Researcher: A tryptophan sits on a strand of the target, a eukaryotic UBC core domain-containing protein, close to a helix. A nanobody is designed against that site.

Target: MRHWTGTIIGPPNTVHDGRIYTLKIYCDENYPNKPPQVRFETRVAMNGVSDTGVVDLQRFPLLASWNREDTMEKVLVVLRREMASPANRKLPQPQEGTIY

Starting nanobody: QVQLVESGGGPVEAGGSLRLSCAASGRDINKYALAWFRQAPGKEREFLSVLIWSSGRSSIADSVKGRFTMSRDPAKITVYLQMNGLKPEDTAVYYCAATSNLYFIMLDDLGSFDDWGQGTQVTVSS

Computed backbone of the complex, before any changes:
């Protein structure tokens, strides 16, 4: 299993604005035919992320329809975009920079 | 494009401290994130920390949290890596890198960073 580290910078005009989020992305032998496993290390409150930081990719339409041409970067792009969605943009957040 | 020059490396005894510097020059530094990496012999390059220049916000990798901190000096256009409690396992070439992607960064993908310094050697003796 290969391990990758990604960072999302929280989008402007949200409660996430300017915050640095570190994520681990785990790719086994089925990647990229199947999506990677993704977990936030930096605490975040958003729909589709569990109370232990695990990302449920099925909760994100563009990631739920995964295809072999999709990339780990697309995961980060989609997650960052979702931070700005109406459901998440004002959602109360844990203290900045804390980790799971 | 920014030019990056690391300094401050050298030999140090285990348990000691070093502060690495990375002087940046070039246009529009406020549009960049700066990062520290290291590469030990025979190992892949390892992410250590990232700092968003415009805000000064930073994040440090779990493997060195509590021992290493990243900071900047806006007057000198320089970022620092303060390394305390050094261990022989910290022996590596330390690199400074920059990216203008202030949205997301794949930290383990070297292509995520546009500019790299030449590196500075840190050697921790027991």
């Amino acid at each position: 299993m290969r391990h990758w580290t990604g960072t999302i910078i929280g989008p402007p005009n949200t409660v996430h604005d300017g915050r640095i989020y570190t994520l681990k992305i785990y790719c086994d032998e089925n990647y990229p035919n199947k999506p990677p496993q993704v977990r936030f290390e930096t605490r975040v409150a958003m729909n589709g992320v569990s109370d232990t930081g695990v990302v449920d990719l099925q909760r994100f339409p563009l990631l739920a329809s995964w295809n072999r041409e999709d990339t780990m970067e697309k995961v980060l792009v989609v997650l960052r975009r979702e931070m700005a969605s109406p459901a998440n943009r004002k959602l109360p957040q844990p203290q900045e920079g804390t980790i799971y | 494009q920014v030019q990056l020059v690391e300094s401050g490396g050298g030999p140090v005894e285990a348990g000691g401290s070093l502060r690495l510097s990375c002087a940046a020059s070039g246009r529009d530094i406020n549009k960049y994130a700066l990062a520290w990496f290291r590469q030990a012999p025979g190992k892949e390059r390892e992410f250590l920390s990232v700092l968003i220049w415009s805000s000064g916000r930073s994040s440090i990798a779990d493997s060195v949290k509590g021992r290493f901190t990243m900071s900047r000096d806006p007057a000198k256009i320089t970022v620092y890596l303060q390394m305390n409690g050094l261990k022989p396992e910290d022996t590596a070439v330390y690199y400074c890198a920059a990216t203008s992607n202030l949205y997301f960064i794949m930290l383990d993908d070297l292509g995520s960073f546009d500019d790299w310094g030449q590196g500075t050697q840190v050697t921790v003796s027991s």

Numbering runs sequentially along each chain, without an antibody scheme. How do the two meet?

Modeller: All the structures and binding changes here come from computation, not experiment. The binder's CDR3 lies along the target strand, with Y103, I105 and L107 making backbone hydrogen bonds to target I9, T7 and T5. Binder F104 rests on the helix, M106 sits between the helix and that tryptophan, W4, and D108 hydrogen-bonds to target T5. In CDR2, I52 and S59 cover target I20, while R57 forms a salt bridge with target E96.

Researcher: What happens with K31R, Y103E and M106F?

Modeller: Predicted binding is stronger, and this becomes the working design. E103 keeps the backbone bond to target I9 and adds a salt bridge with target R80. F106 touches target M72, E73 and L76, without methionine's contacts to W4 and I25. Neither residue at CDR1 position 31 has a steady contact. The charge pair plausibly helps, but this round cannot separate the substitutions.

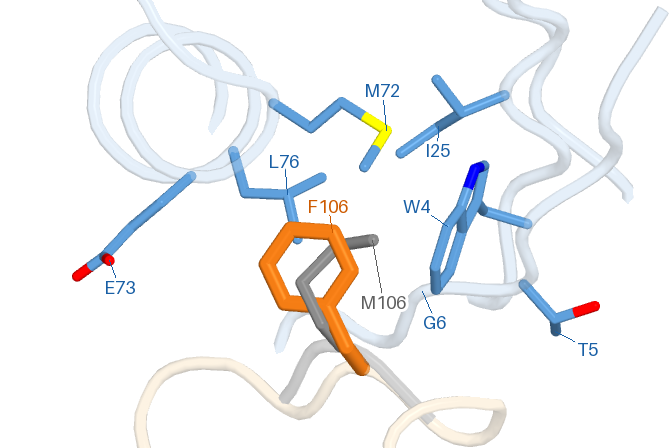
M106F, with the old side chain gray and the new one orange, among blue target residues including W4, M72, E73 and L76. Dashes in these pictures mark polar contacts in a single prediction; a bond that most other predictions lack is treated as absent in the text.

Researcher: And L102E, I105H and D108L, all in CDR3?

Modeller: They make predicted binding much weaker and are dropped. The pose shifts: position 105 leaves target T7 and I9 for L76 and V77, and binder E103 loses target I9 and R80. L108 replaces aspartate's hydrogen bonds to target T5 with a backbone pairing, and E102 loses leucine's faint contacts. The loop seems to slip along the strand.

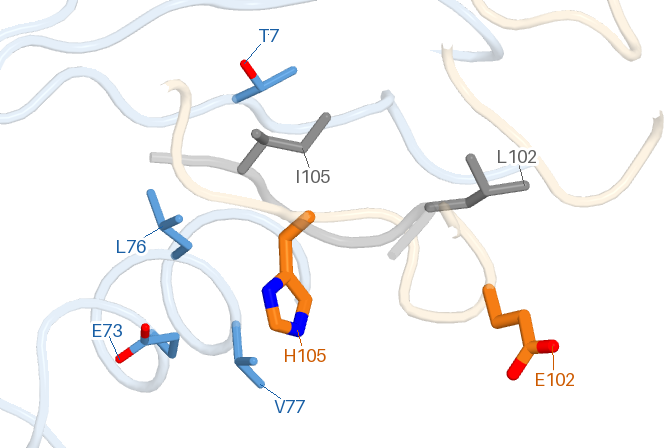
I105H and L102E, with the old binder laid onto the new pose, near target T7, E73, L76 and V77.

Researcher: How do L102P and L107I fare?

Modeller: Binding is predicted to be weaker, so neither stays. I107 holds target T5 but loses leucine's packing against T7. P102 no longer grazes target R80, and binder E103 loses its salt bridge, perhaps because proline constrains the neighbouring backbone.

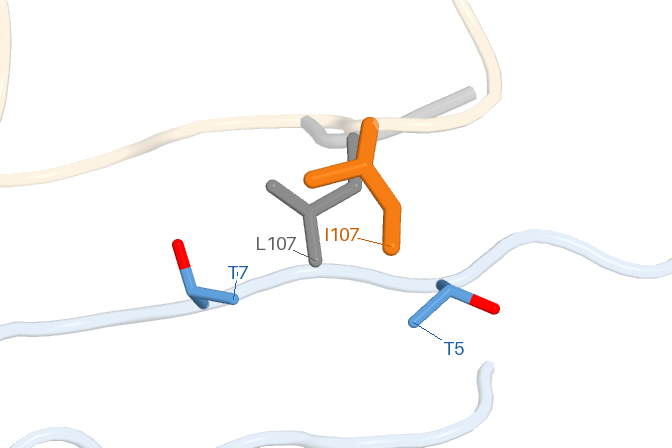
L107I beside target T5 and T7.

Researcher: What about I105F alone?

Modeller: This gives stronger predicted binding and joins the working design. F105 keeps the backbone bond to target T7 and lies against both T7 and I9, where isoleucine packs only against I9. The broad ring probably covers the strand better. Binder F106 also gains target G6, while L107 loses target T7.

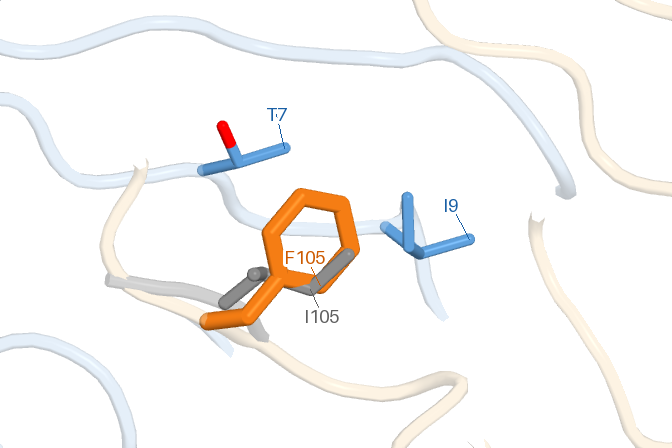
I105F beside target T7 and I9.

Researcher: And G111D, further along CDR3?

Modeller: Predicted binding is about the same, and glycine stays. Neither residue makes steady contact with the target.

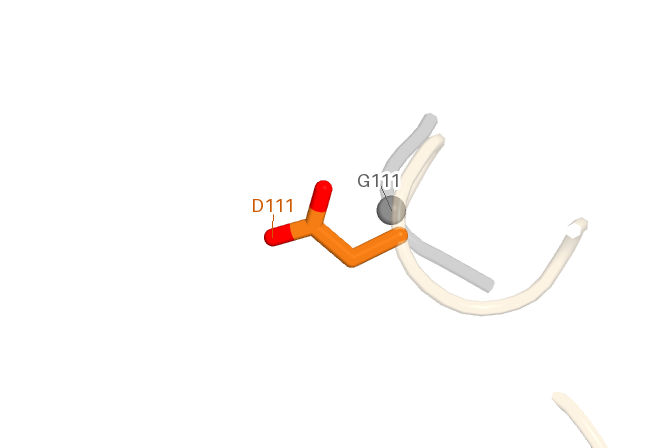
G111D, with no target residue close enough to draw.

Researcher: What do R57N, F105Y and D108N do?

Modeller: Much weaker binding is predicted, so the working design stands. N57 still bonds to the backbone of target G18, but loses D17 and the E96 salt bridge. N108 bonds to the backbone of target H3 and T5, giving up the T5 side chain. Y105 keeps phenylalanine's contacts, so losing the charged residues may matter more.

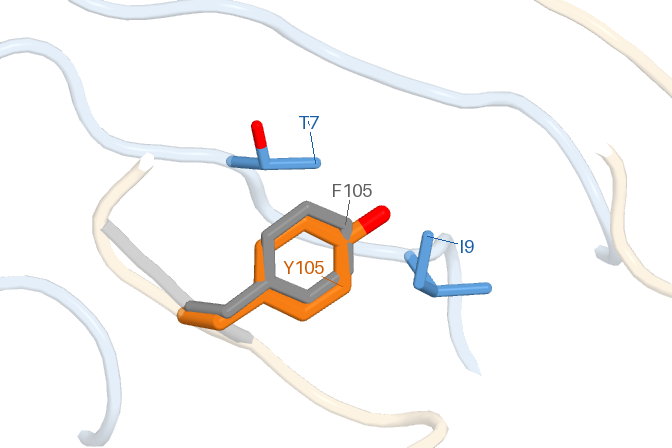
F105Y beside target T7 and I9.

Researcher: How about R57Y, F104L and F106I?

Modeller: Predicted binding is far weaker, and all are discarded. The original residues engage target E96 and the helix around E73 and L76. The variant cannot be placed reliably, so there are no new contacts to explain the loss.

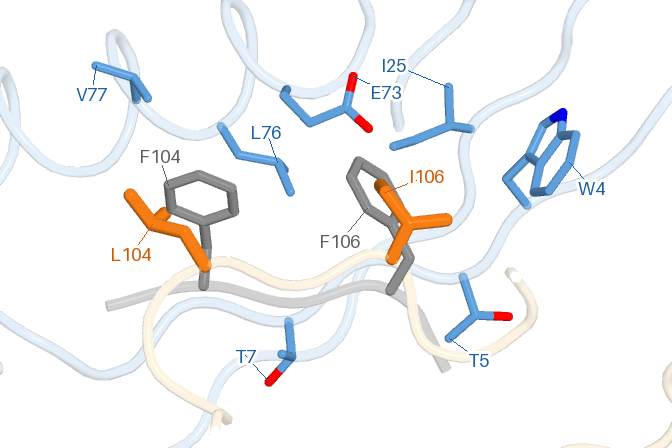
F106I and F104L, with target residues including W4, I25, E73, L76 and V77.

Researcher: What comes of L102Y with F105L?

Modeller: The pair weakens predicted binding and is set aside. Y102 settles against target I9, which leucine only brushes. L105 keeps its backbone bond but loses the ring's packing against target T7 and I9, and binder F106 loses target G6. That fits a benefit from phenylalanine at 105, though Y102 could contribute.

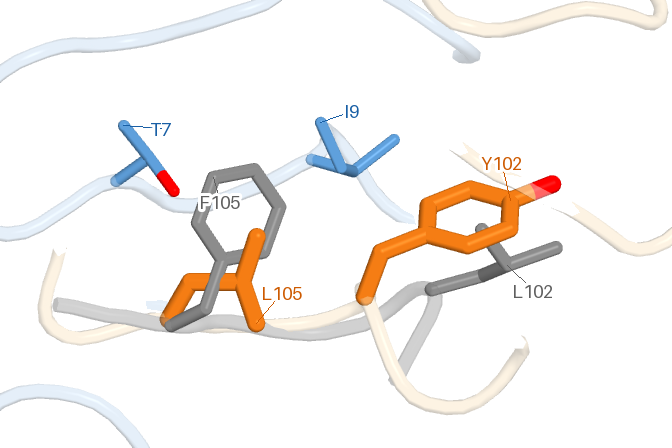
F105L and L102Y near target T7 and I9.

Researcher: And S58T, in CDR2?

Modeller: Predicted binding hardly changes, so serine remains. Either residue only skims target I20, apparently leaving the extra methyl little to do.

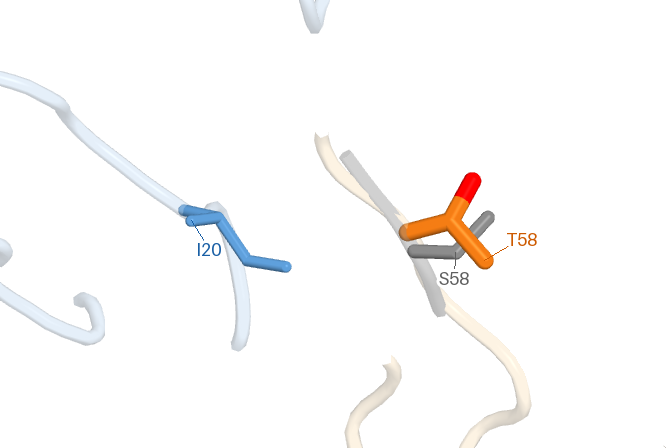
S58T near target I20.

Researcher: What about S59W, L102Y and E103L?

Modeller: The prediction is much weaker binding, and none is kept. L103 still lies against target R80 but cannot form a salt bridge. W59 adds target T22 to its I20 contact, Y102 merely grazes target I9, and binder F105 loses its packing there. The missing charge is one likely cause.

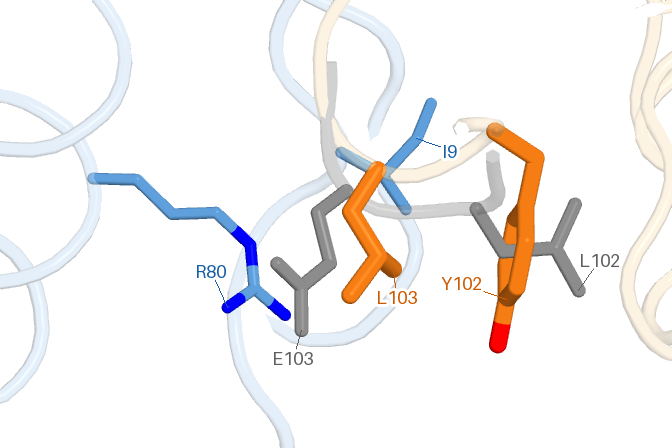
E103L and L102Y near target I9 and R80.

Researcher: What does E103Y, restoring the starting residue, do by itself?

Modeller: Predicted binding is weaker, so glutamate stays. Tyrosine preserves the backbone bond to target I9 and the packing against R80, losing only the salt bridge. This isolates position 103 and suggests that pairing with the arginine's positive charge is what glutamate adds.

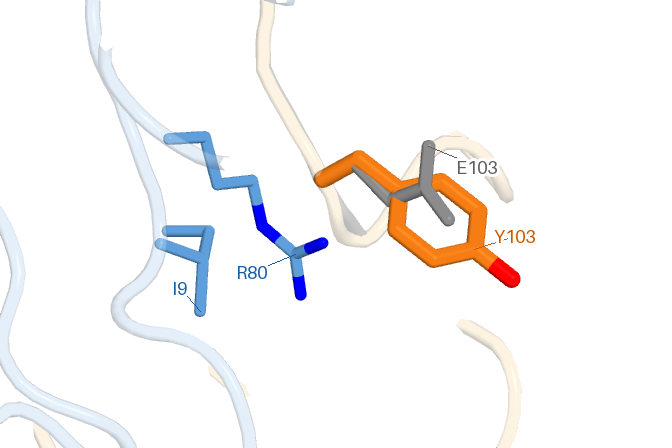
E103Y beside target I9 and R80.

Researcher: How does the round with F106T, L107V and D108E go?

Modeller: It leaves predicted binding about level, and the working design is unchanged. T106 retains only target M72, losing G6, I25, E73 and L76. V107 keeps its hold on target T5, and E108 reproduces aspartate's contacts with target W4 and T5. Binder L102 takes over from F105 against target I9. The contacts don't explain why so much lost packing is tolerated.

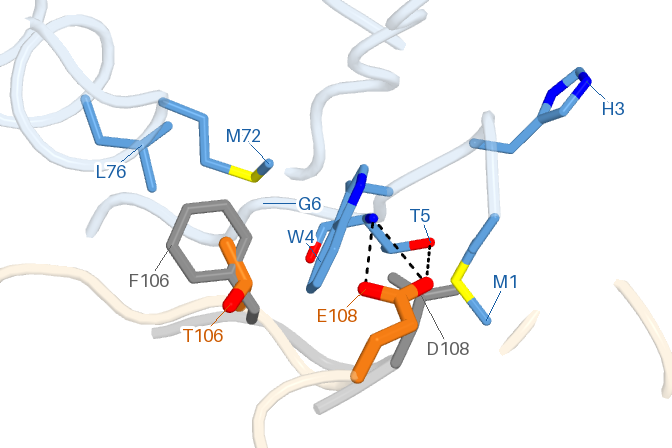
F106T and D108E, with target residues including W4, T5, M72 and L76.

Researcher: And A33V in CDR1 with T99I in CDR3?

Modeller: Stronger binding is predicted, and both enter the working design. V33 just reaches target I9, where alanine has no steady contact, and binder position 99 has none before or after. The contacts hardly account for the gain. Larger nonpolar side chains might brace the loops, but that is conjecture.

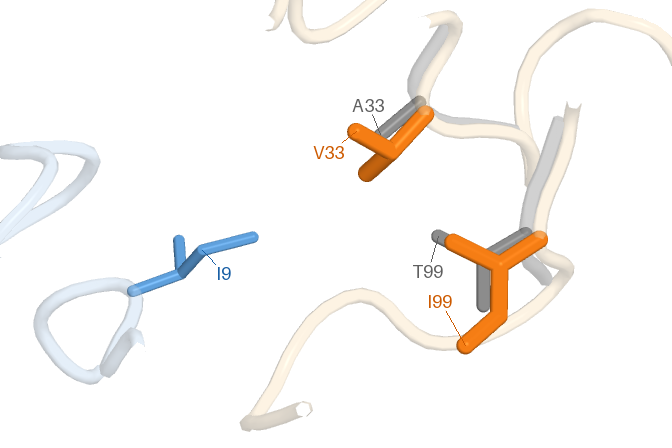
A33V and T99I, with target I9.

Researcher: What follows from I52A, S59P and F105Y?

Modeller: Predicted binding becomes much weaker, so they are left out. A52 keeps target I20 but loses I9, while P59 adds target T42 to I20. Y105 moves from the target strand to helix residues E73, L76 and V77, and binder E103 loses its salt bridge. Tyrosine stays on the strand in the earlier F105Y round, so the CDR2 substitutions may contribute to this rearrangement.

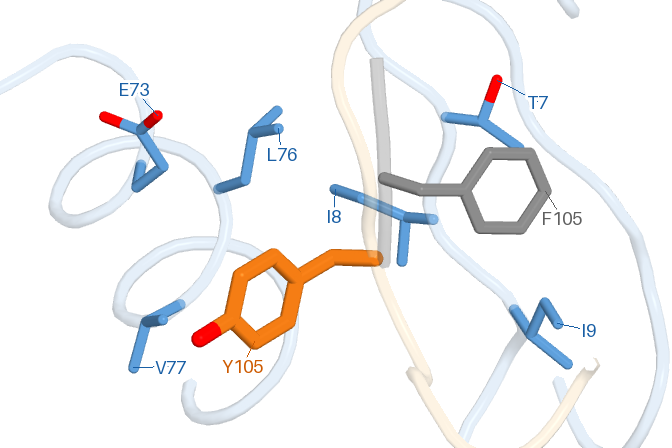
F105Y, with target residues including T7, I9, E73, L76 and V77.

Researcher: How about I52V and D108V?

Modeller: Binding is predicted to be far weaker, and neither carries forward. V52 still touches target I9 and I20, but V108 loses target W4 and swaps aspartate's hydrogen bonds for a backbone pairing with T5. The pose shifts, and binder E103 loses its backbone bond to target I9 and its packing against R80. The acid at 108 may help keep the loop aligned.

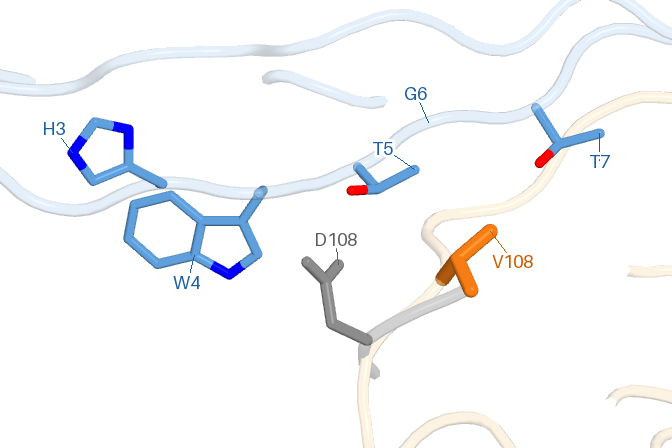
D108V along the target strand from H3 to T7.

Researcher: And L102Q with F106W?

Modeller: They yield weaker predicted binding and are not adopted. Q102 brushes target I9 and R80 as leucine does. W106 gains target T5 and loses E73, keeping W4, G6, I25, M72 and L76. The bulkier ring may fit less comfortably, though its effect is not isolated.

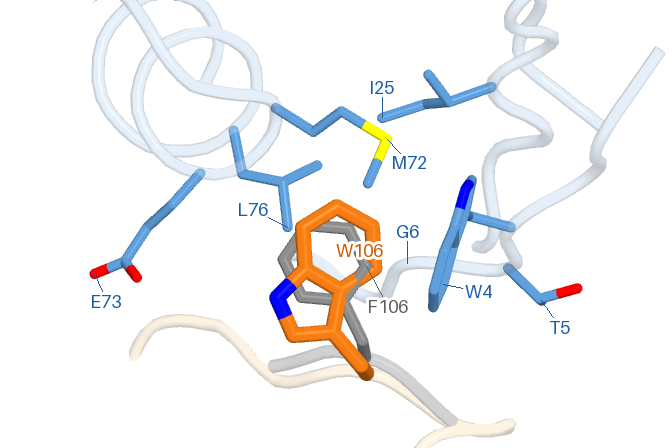
F106W among target W4, T5, G6, I25, M72, E73 and L76.

Researcher: What happens with F105V, L107F and D108S?

Modeller: Predicted binding is much weaker, and the working design holds. The pose shifts so that binder F104, F106 and S108 take the backbone bonds to target I9, T7 and T5 from positions 103, 105 and 107. V105 turns to the helix, F107 fills the former site of F106, and E103 loses target R80. Side chains alternate faces along a strand, so this one-residue slip gives them different partners, probably at a cost.

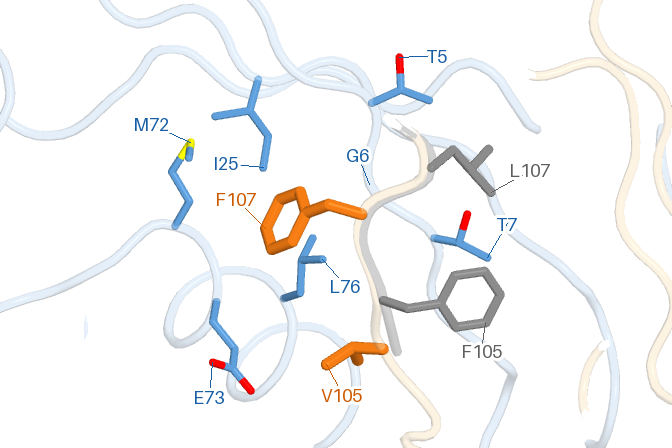
F105V and L107F, with target residues including T5, T7, I25, M72 and L76.

Researcher: Which design is best overall?

Modeller: The one carrying K31R, A33V, T99I, Y103E, I105F and M106F. Its predicted binding is much stronger than the starting nanobody's, and its interface is modelled with confidence.

Final nanobody: QVQLVESGGGPVEAGGSLRLSCAASGRDINRYVLAWFRQAPGKEREFLSVLIWSSGRSSIADSVKGRFTMSRDPAKITVYLQMNGLKPEDTAVYYCAAISNLEFFFLDDLGSFDDWGQGTQVTVSS

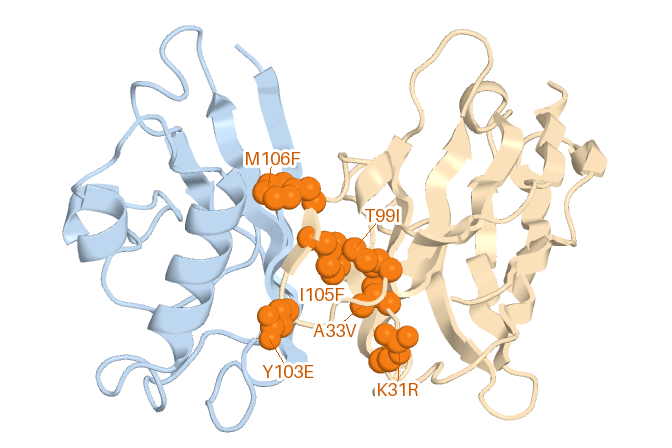
The whole final complex, with the target pale blue, the binder pale orange and side chains that differ from the start as orange spheres.

Researcher: So what does this target want from a binder?

Modeller: The predictions favor a CDR3 whose positions 103, 105 and 107 pair with the backbone of target I9, T7 and T5. Single substitutions support glutamate at 103, opposite target R80, and phenylalanine at 105, over target T7 and I9.

The remaining preferences rest on combined substitutions. Binder position 108 appears to need an acid beside target T5, since every neutral replacement accompanies much weaker predicted binding. Phenylalanines at 104 and 106 suit the helix, although threonine at 106 is tolerated in one combination. Valine at 33 and isoleucine at 99 are favored as a pair. In CDR2, the predictions support keeping I52 against target I9 and I20, and R57 opposite target E96. They argue against removing the charges at binder positions 57, 103 and 108, and against combinations that slide CDR3 along the strand.